The target is a CheW-like domain-containing protein from Gammaproteobacteria.

Target sequence: MSEADILPSTTVRSQLIPLADMRLLLPTTCIAEIIDWQEAEAVDDAPAWWLGMLEWRGLRIPLLSFEAANGRAHGEVSRRGRIAVLNGIGGDPDLPFYALQLQGIPHLILVDQANIDTIAEAEESLPLVLESAMLQEQEVLIPDQDKLEALLKSTGITVSKLDEPSPGT

Starting nanobody, numbered sequentially rather than by an antibody scheme: QVQLVESGGGLVQAEGSLRLSCLVSGDIFSLSTMGWYRQAPGKQREFVARINSLGLTRYADSVRGRFTISKDNSKKTLYLQMGSLQPEDTAVYYCRLGSSGDYWGQGTQVTVSS

Every structure and binding outcome here comes from prediction, not measurement.

In the first round, would Ile28→Thr + Ser32→Arg, both in the binder's CDR1, tighten or loosen the grip on the target?

Prediction: Tighten it. Ile28 rested against the target's Ile89 and Gly90, while Ser32 only grazed Ile89. Both new residues pack against that isoleucine and hydrogen-bond to its backbone, and Arg32 also forms a salt bridge with target Asp146. These gains seem to outweigh a lost bridge between binder Arg50 and target Glu121. This design becomes the template, the base for further swaps.

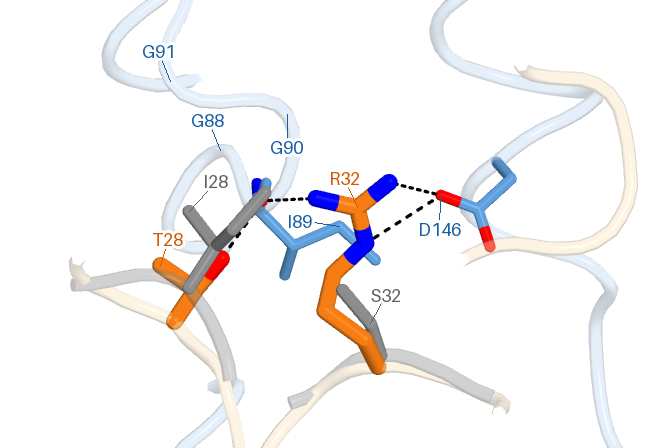
Ile28→Thr + Ser32→Arg near target Ile89, Gly90 and Asp146, with old side chains gray, new ones orange and target residues blue. Here and below, any dashes link polar atoms that lie close in one sampled model; a bond that most other predictions lack is treated as absent in the text.

Will Leu31→Tyr + Leu56→Ile, in CDR1 and CDR2 respectively, let the binder engage the target more strongly?

Prediction: No, less strongly. Tyr31 keeps leucine's contacts with target Thr29 and Ile89 but loses Cys30, and Ile56 meets target Ile116 as before. The aromatic ring may fit poorly, though either swap could be responsible. The template stays, even though the variant regains the Arg50 bridge.

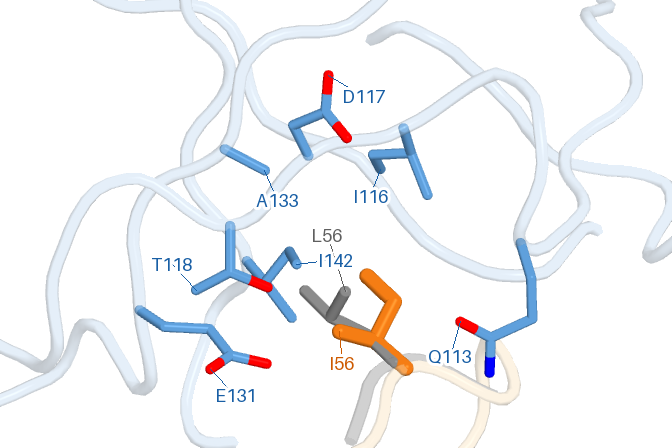
Leu56→Ile near target Ile116, Asp117 and Thr118.

Would one anticipate Thr28→Ser + Leu54→Ile + Leu56→His, spanning CDR1 and CDR2, to bind less well than the template?

Prediction: Yes, far less well. No reliable docked structure emerges, so the new contacts are unknown. In the template, Leu54 lies on the target's Leu25, Pro27 and Ile142, and Leu56 on Ile116. Altered branching and a polar histidine may disturb this hydrophobic packing, but neither can be separated from the swap at 28.

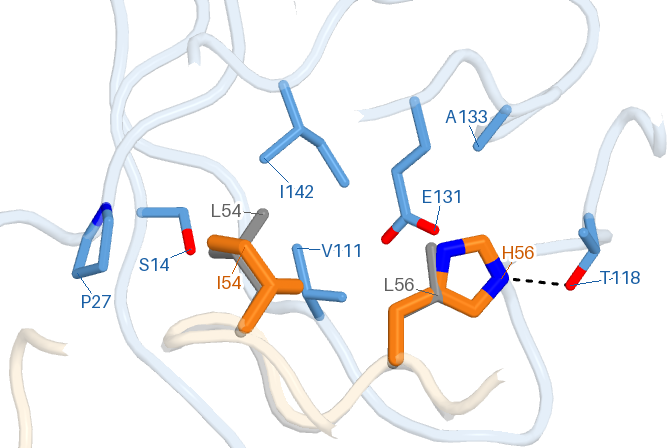
Leu54→Ile + Leu56→His, with target Pro27, Val111, Glu131 and Ile142.

Should Leu31→Lys + Asn52→Lys + Arg58→Asn, again in CDR1 and CDR2, be avoided?

Prediction: Yes, binding drops sharply. The binder cannot be placed with confidence. The swaps put a charge where Leu31 met the target's hydrophobic Ile89, replace the asparagine that hydrogen-bonded to target Glu131, and remove the arginine that paired with target Glu121. Any of these could contribute, and none is kept.

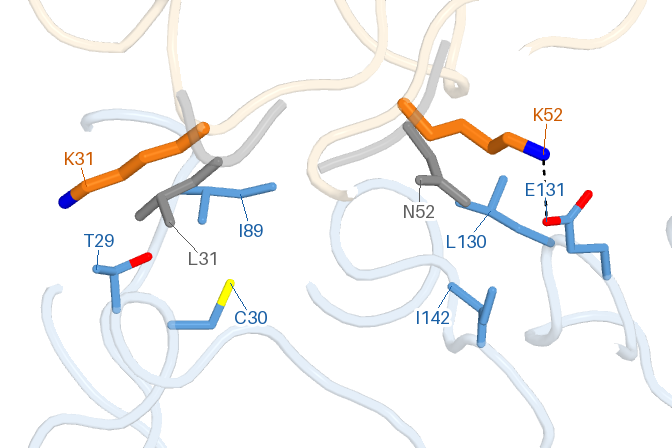
Leu31→Lys + Asn52→Lys, with target Thr29, Cys30, Ile89 and Glu131.

True or false: compared with the template, Ser99→Thr in CDR3 changes binding very little.

Prediction: False; binding improves. Like serine, threonine hydrogen-bonds to target Asp144 and makes a backbone hydrogen bond with target Asp146. It also packs against Asp144, so its extra methyl group probably improves the fit without sacrificing the hydroxyl. Thr99 joins the template.

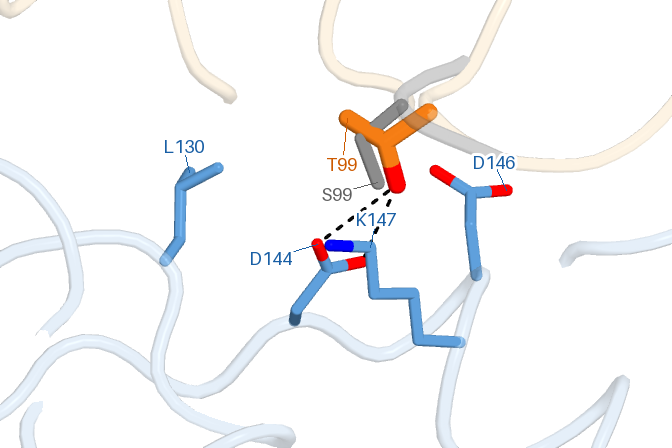
Ser99→Thr near target Asp144, Asp146 and Lys147.

Would Arg32→Gly in CDR1 tighten or loosen the grip?

Prediction: Loosen it, by a wide margin. Glycine makes no lasting contact, giving up arginine's packing and hydrogen bond at target Ile89 and its salt bridge with target Asp146. Binder Thr28 loses its hydrogen bond too. This lone swap shows how much the modelled interface depends on Arg32, whose long, charged side chain links a target loop and helix. The arginine stays.

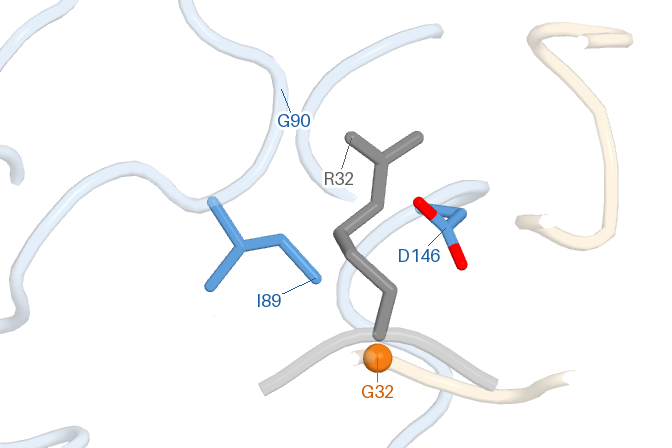
Arg32→Gly near target Ile89, Gly90 and Asp146.

Will Leu31→Ile + Leu54→Phe + Ser100→Ala, one swap in each CDR, let the binder engage the target more strongly?

Prediction: Yes, more strongly. Phe54 keeps leucine's partners on the target's strands, Leu25, Pro27 and Ile142, and adds Val12, Leu26 and Val111. Ile31 trades target Thr29 for Cys30 while holding Ile89, and Ala100 sits against target Asp146 and Lys147 as serine did. Binder Thr28 loses its hydrogen bond. Fuller coverage of the hydrophobic patch is a plausible cause of the gain, but the ring is not tested alone. All three swaps enter the template.

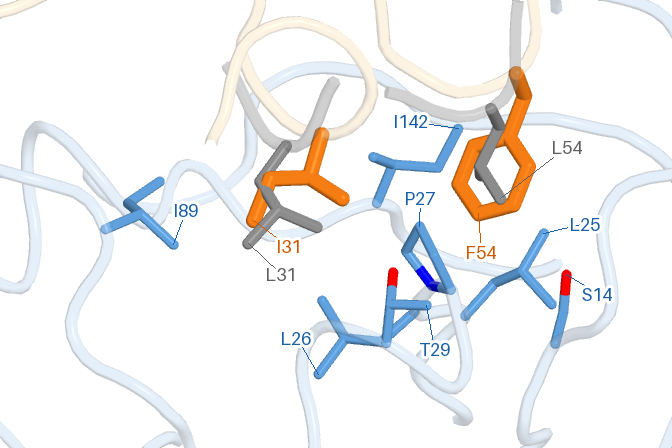
Leu54→Phe + Leu31→Ile near target Leu25, Pro27, Ile89 and Ile142.

Would one anticipate the CDR2 variant Asn52→His to bind less well than the template?

Prediction: Yes, much weaker binding is anticipated. Histidine still touches target Leu130 and hydrogen-bonds to Glu131, as asparagine did, while binder Arg50 loses its bond to the Leu130 backbone. The contacts hardly explain so large a drop; perhaps the ring is too bulky here. The template keeps Asn52.

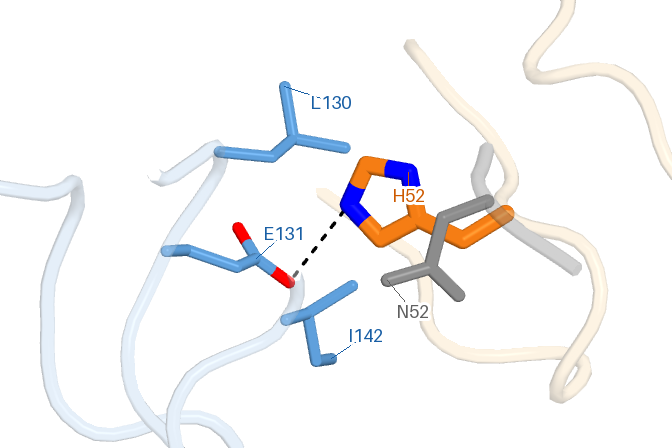
Asn52→His near target Leu130, Glu131 and Ile142.

Should Asn52→His + Gly101→Thr, which adds a CDR3 swap, be avoided?

Prediction: Yes, binding falls steeply. His52 now leans on target Leu130 and Ile142 with no hydrogen bond to Glu131, and binder Arg50 again loses its bond. Position 101 makes no regular contact before or after, so histidine is the likelier cause.

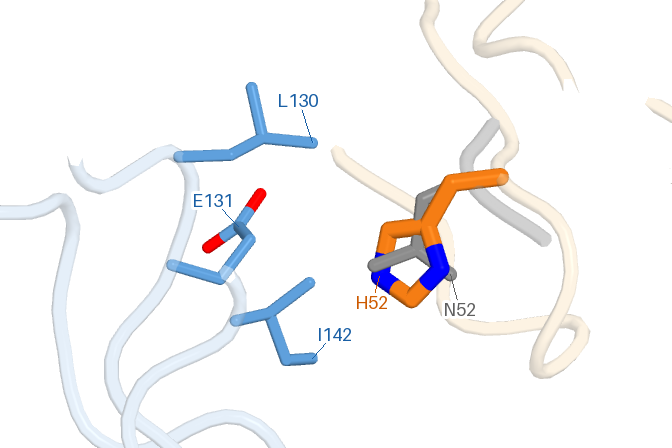
Asn52→His with target Leu130, Glu131 and Ile142.

True or false: compared with the template, Arg58→Lys in CDR2 changes binding very little.

Prediction: True. Arg58, which in this template forms a salt bridge with target Glu131, gives way to a lysine with no stable partner. The bridge thus appears dispensable, at least while the positive charge remains. With no clear gain, the template is unchanged.

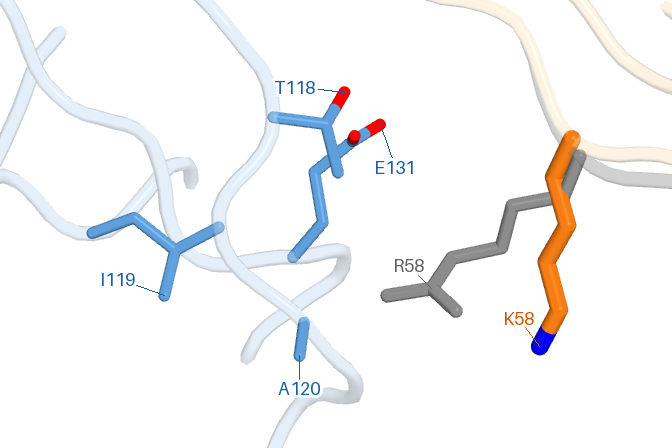
Arg58→Lys near target Thr118, Ala120 and Glu131.

Would Met34→Val in CDR1, as part of Met34→Val + Asn52→His + Gly101→Thr, tighten or loosen the grip?

Prediction: The combination loosens it greatly. Positions 34 and 101 stay out of steady contact, and His52 exchanges target Leu130 and Glu131 for Ile142. The binder's Arg32 and Arg50 lose hydrogen bonds to the target backbone, and its Thr99 stops packing against Asp144, suggesting a shift across the interface. Nothing is carried forward.

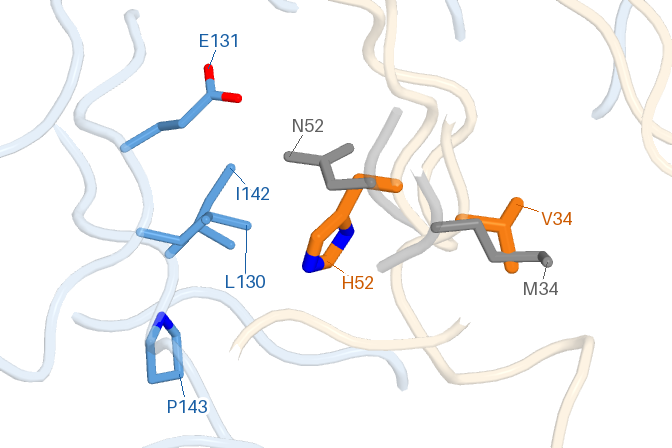
Asn52→His + Met34→Val, with target Leu130, Glu131 and Ile142.

Will Asn52→His + Arg58→Lys let the binder engage the target more strongly?

Prediction: No, far less strongly. His52 preserves asparagine's contacts with target Leu130 and Glu131, while Lys58 drops the salt bridge. Lysine alone is roughly neutral, which points to histidine. Binder Arg50 keeps its hydrogen bond here, so losing that bond cannot be the whole explanation for histidine's cost.

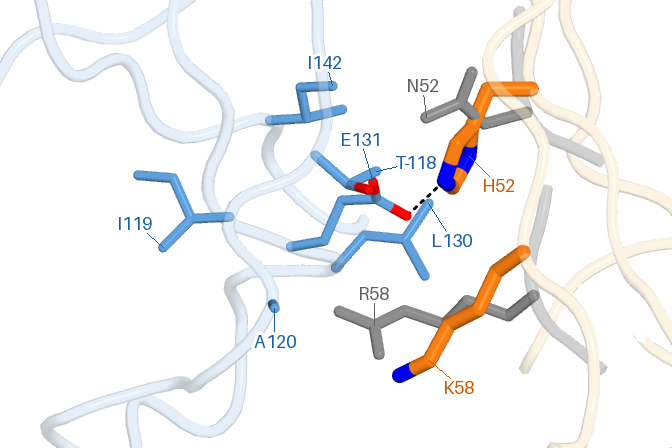
Asn52→His + Arg58→Lys near target Thr118, Leu130 and Glu131.

Would one anticipate Asn52→His + Arg58→Lys + Gly101→Thr to bind less well than the template?

Prediction: Yes, by a large margin. His52 touches target Leu130, Glu131 and Ile142 and retains the hydrogen bond, while Lys58 pairs with target Glu121 instead of Glu131. Thr101 finds no partner, and the binder's Arg50 and Thr99 each lose a contact. New contacts evidently need not mean a better fit.

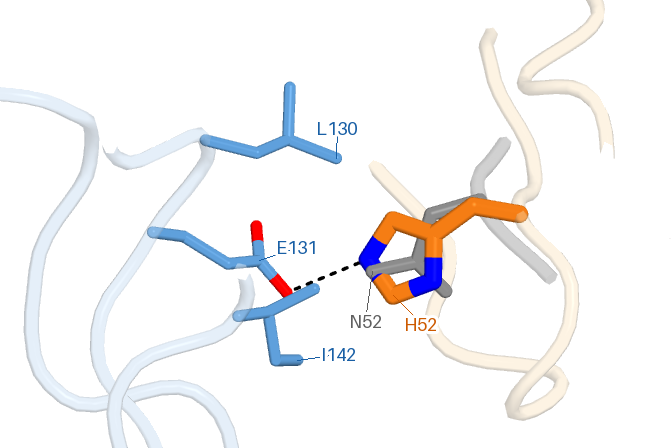
Asn52→His beside target Leu130, Glu131 and Ile142.

Should Met34→Val + Asn52→His be avoided?

Prediction: Yes, binding drops heavily. Val34, like methionine, has no steady hold on the target. His52 rests on target Leu130 and Ile142 without bonding to Glu131, and the binder loses Arg58's bridge and Thr99's packing. Histidine fares badly with or without that hydrogen bond, which suggests a problem of size or shape. The template stands.

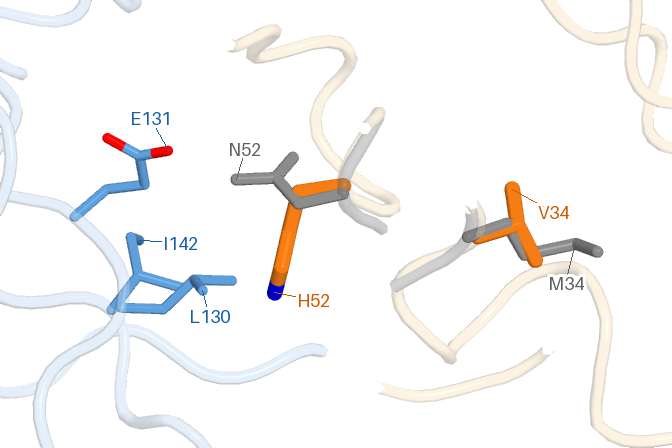
Asn52→His + Met34→Val, shown with target Leu130, Glu131 and Ile142.

True or false: compared with the template, Thr99→Arg + Ala100→Ser in CDR3 changes binding very little.

Prediction: False; binding deteriorates sharply. Arg99 forms a salt bridge with target Asp144 and touches Leu130, but gives up threonine's hydrogen bonds and brings its positive charge close to target Lys147. Ser100 keeps alanine's contact with target Asp146 but not Lys147. Since earlier templates tolerate serine, arginine's bulk and charge repulsion are the likelier causes. Neither swap is kept.

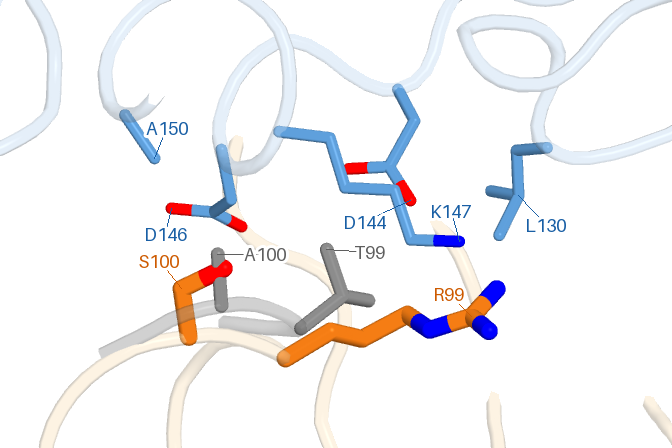
Thr99→Arg + Ala100→Ser near target Asp144, Asp146 and Lys147.

Would Thr28→Val + Phe54→Leu + Leu56→Val, in CDR1 and CDR2, tighten or loosen the grip?

Prediction: Loosen it. Leu54 gives up the ring's contacts with target Val12, Leu26 and Val111. Val56 keeps target Ile116 and gains Ile142 but loses Asp117 and Glu131, while Val28 loses threonine's faint touch on target Ile89. The result fits a preference for larger hydrophobic side chains in CDR2, without isolating either position. The template is retained.

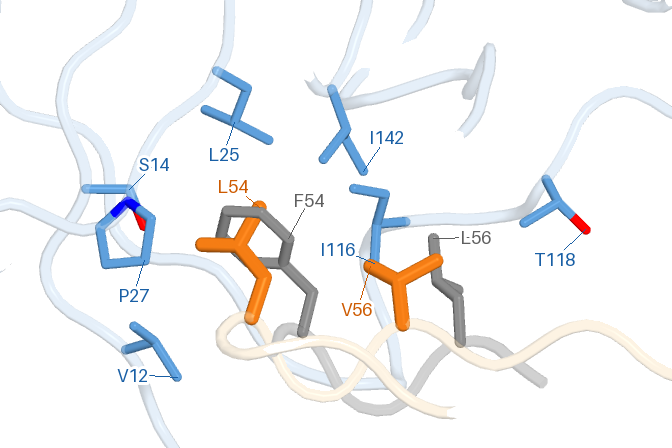
Phe54→Leu + Leu56→Val near target Val12, Leu25, Ile116 and Ile142.

The best design carries Ile28→Thr + Leu31→Ile + Ser32→Arg + Leu54→Phe + Ser99→Thr + Ser100→Ala. It has a confidently modelled interface and is predicted to bind far better than the starting nanobody.

Final sequence: QVQLVESGGGLVQAEGSLRLSCLVSGDTFSIRTMGWYRQAPGKQREFVARINSFGLTRYADSVRGRFTISKDNSKKTLYLQMGSLQPEDTAVYYCRLGTAGDYWGQGTQVTVSS

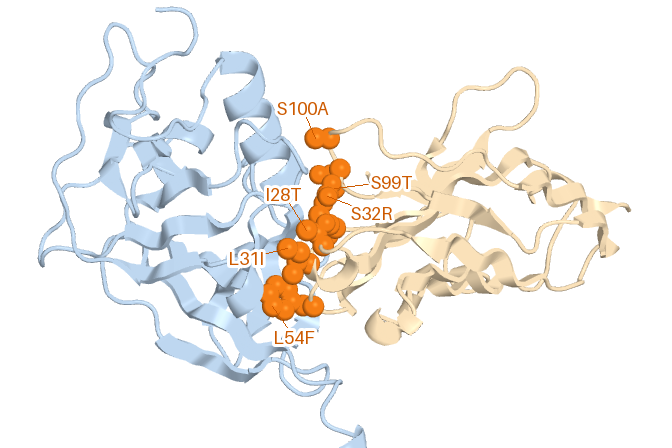
The final complex, with the target pale blue, the binder pale orange and side chains that differ from the start as orange spheres.

Against this target, the predictions favor arginine at binder position 32, reaching target Ile89 and Asp146, with an aliphatic neighbor at 31. At binder positions 54 and 56 they favor hydrophobic side chains, apparently phenylalanine on the patch around target Leu25, Pro27 and Ile142, and leucine against Ile116. Compact polar residues suit binder positions 52 and 99: asparagine facing target Glu131 and threonine facing Asp144. Position 58 accepts arginine or lysine.

The predictions argue against removing the side chain at 32 or placing histidine at 52. Less certainly, since those swaps come in combinations, they also disfavor polar or charged residues at the binder's hydrophobic contacts and a long positive side chain at 99, close to the target's Lys147.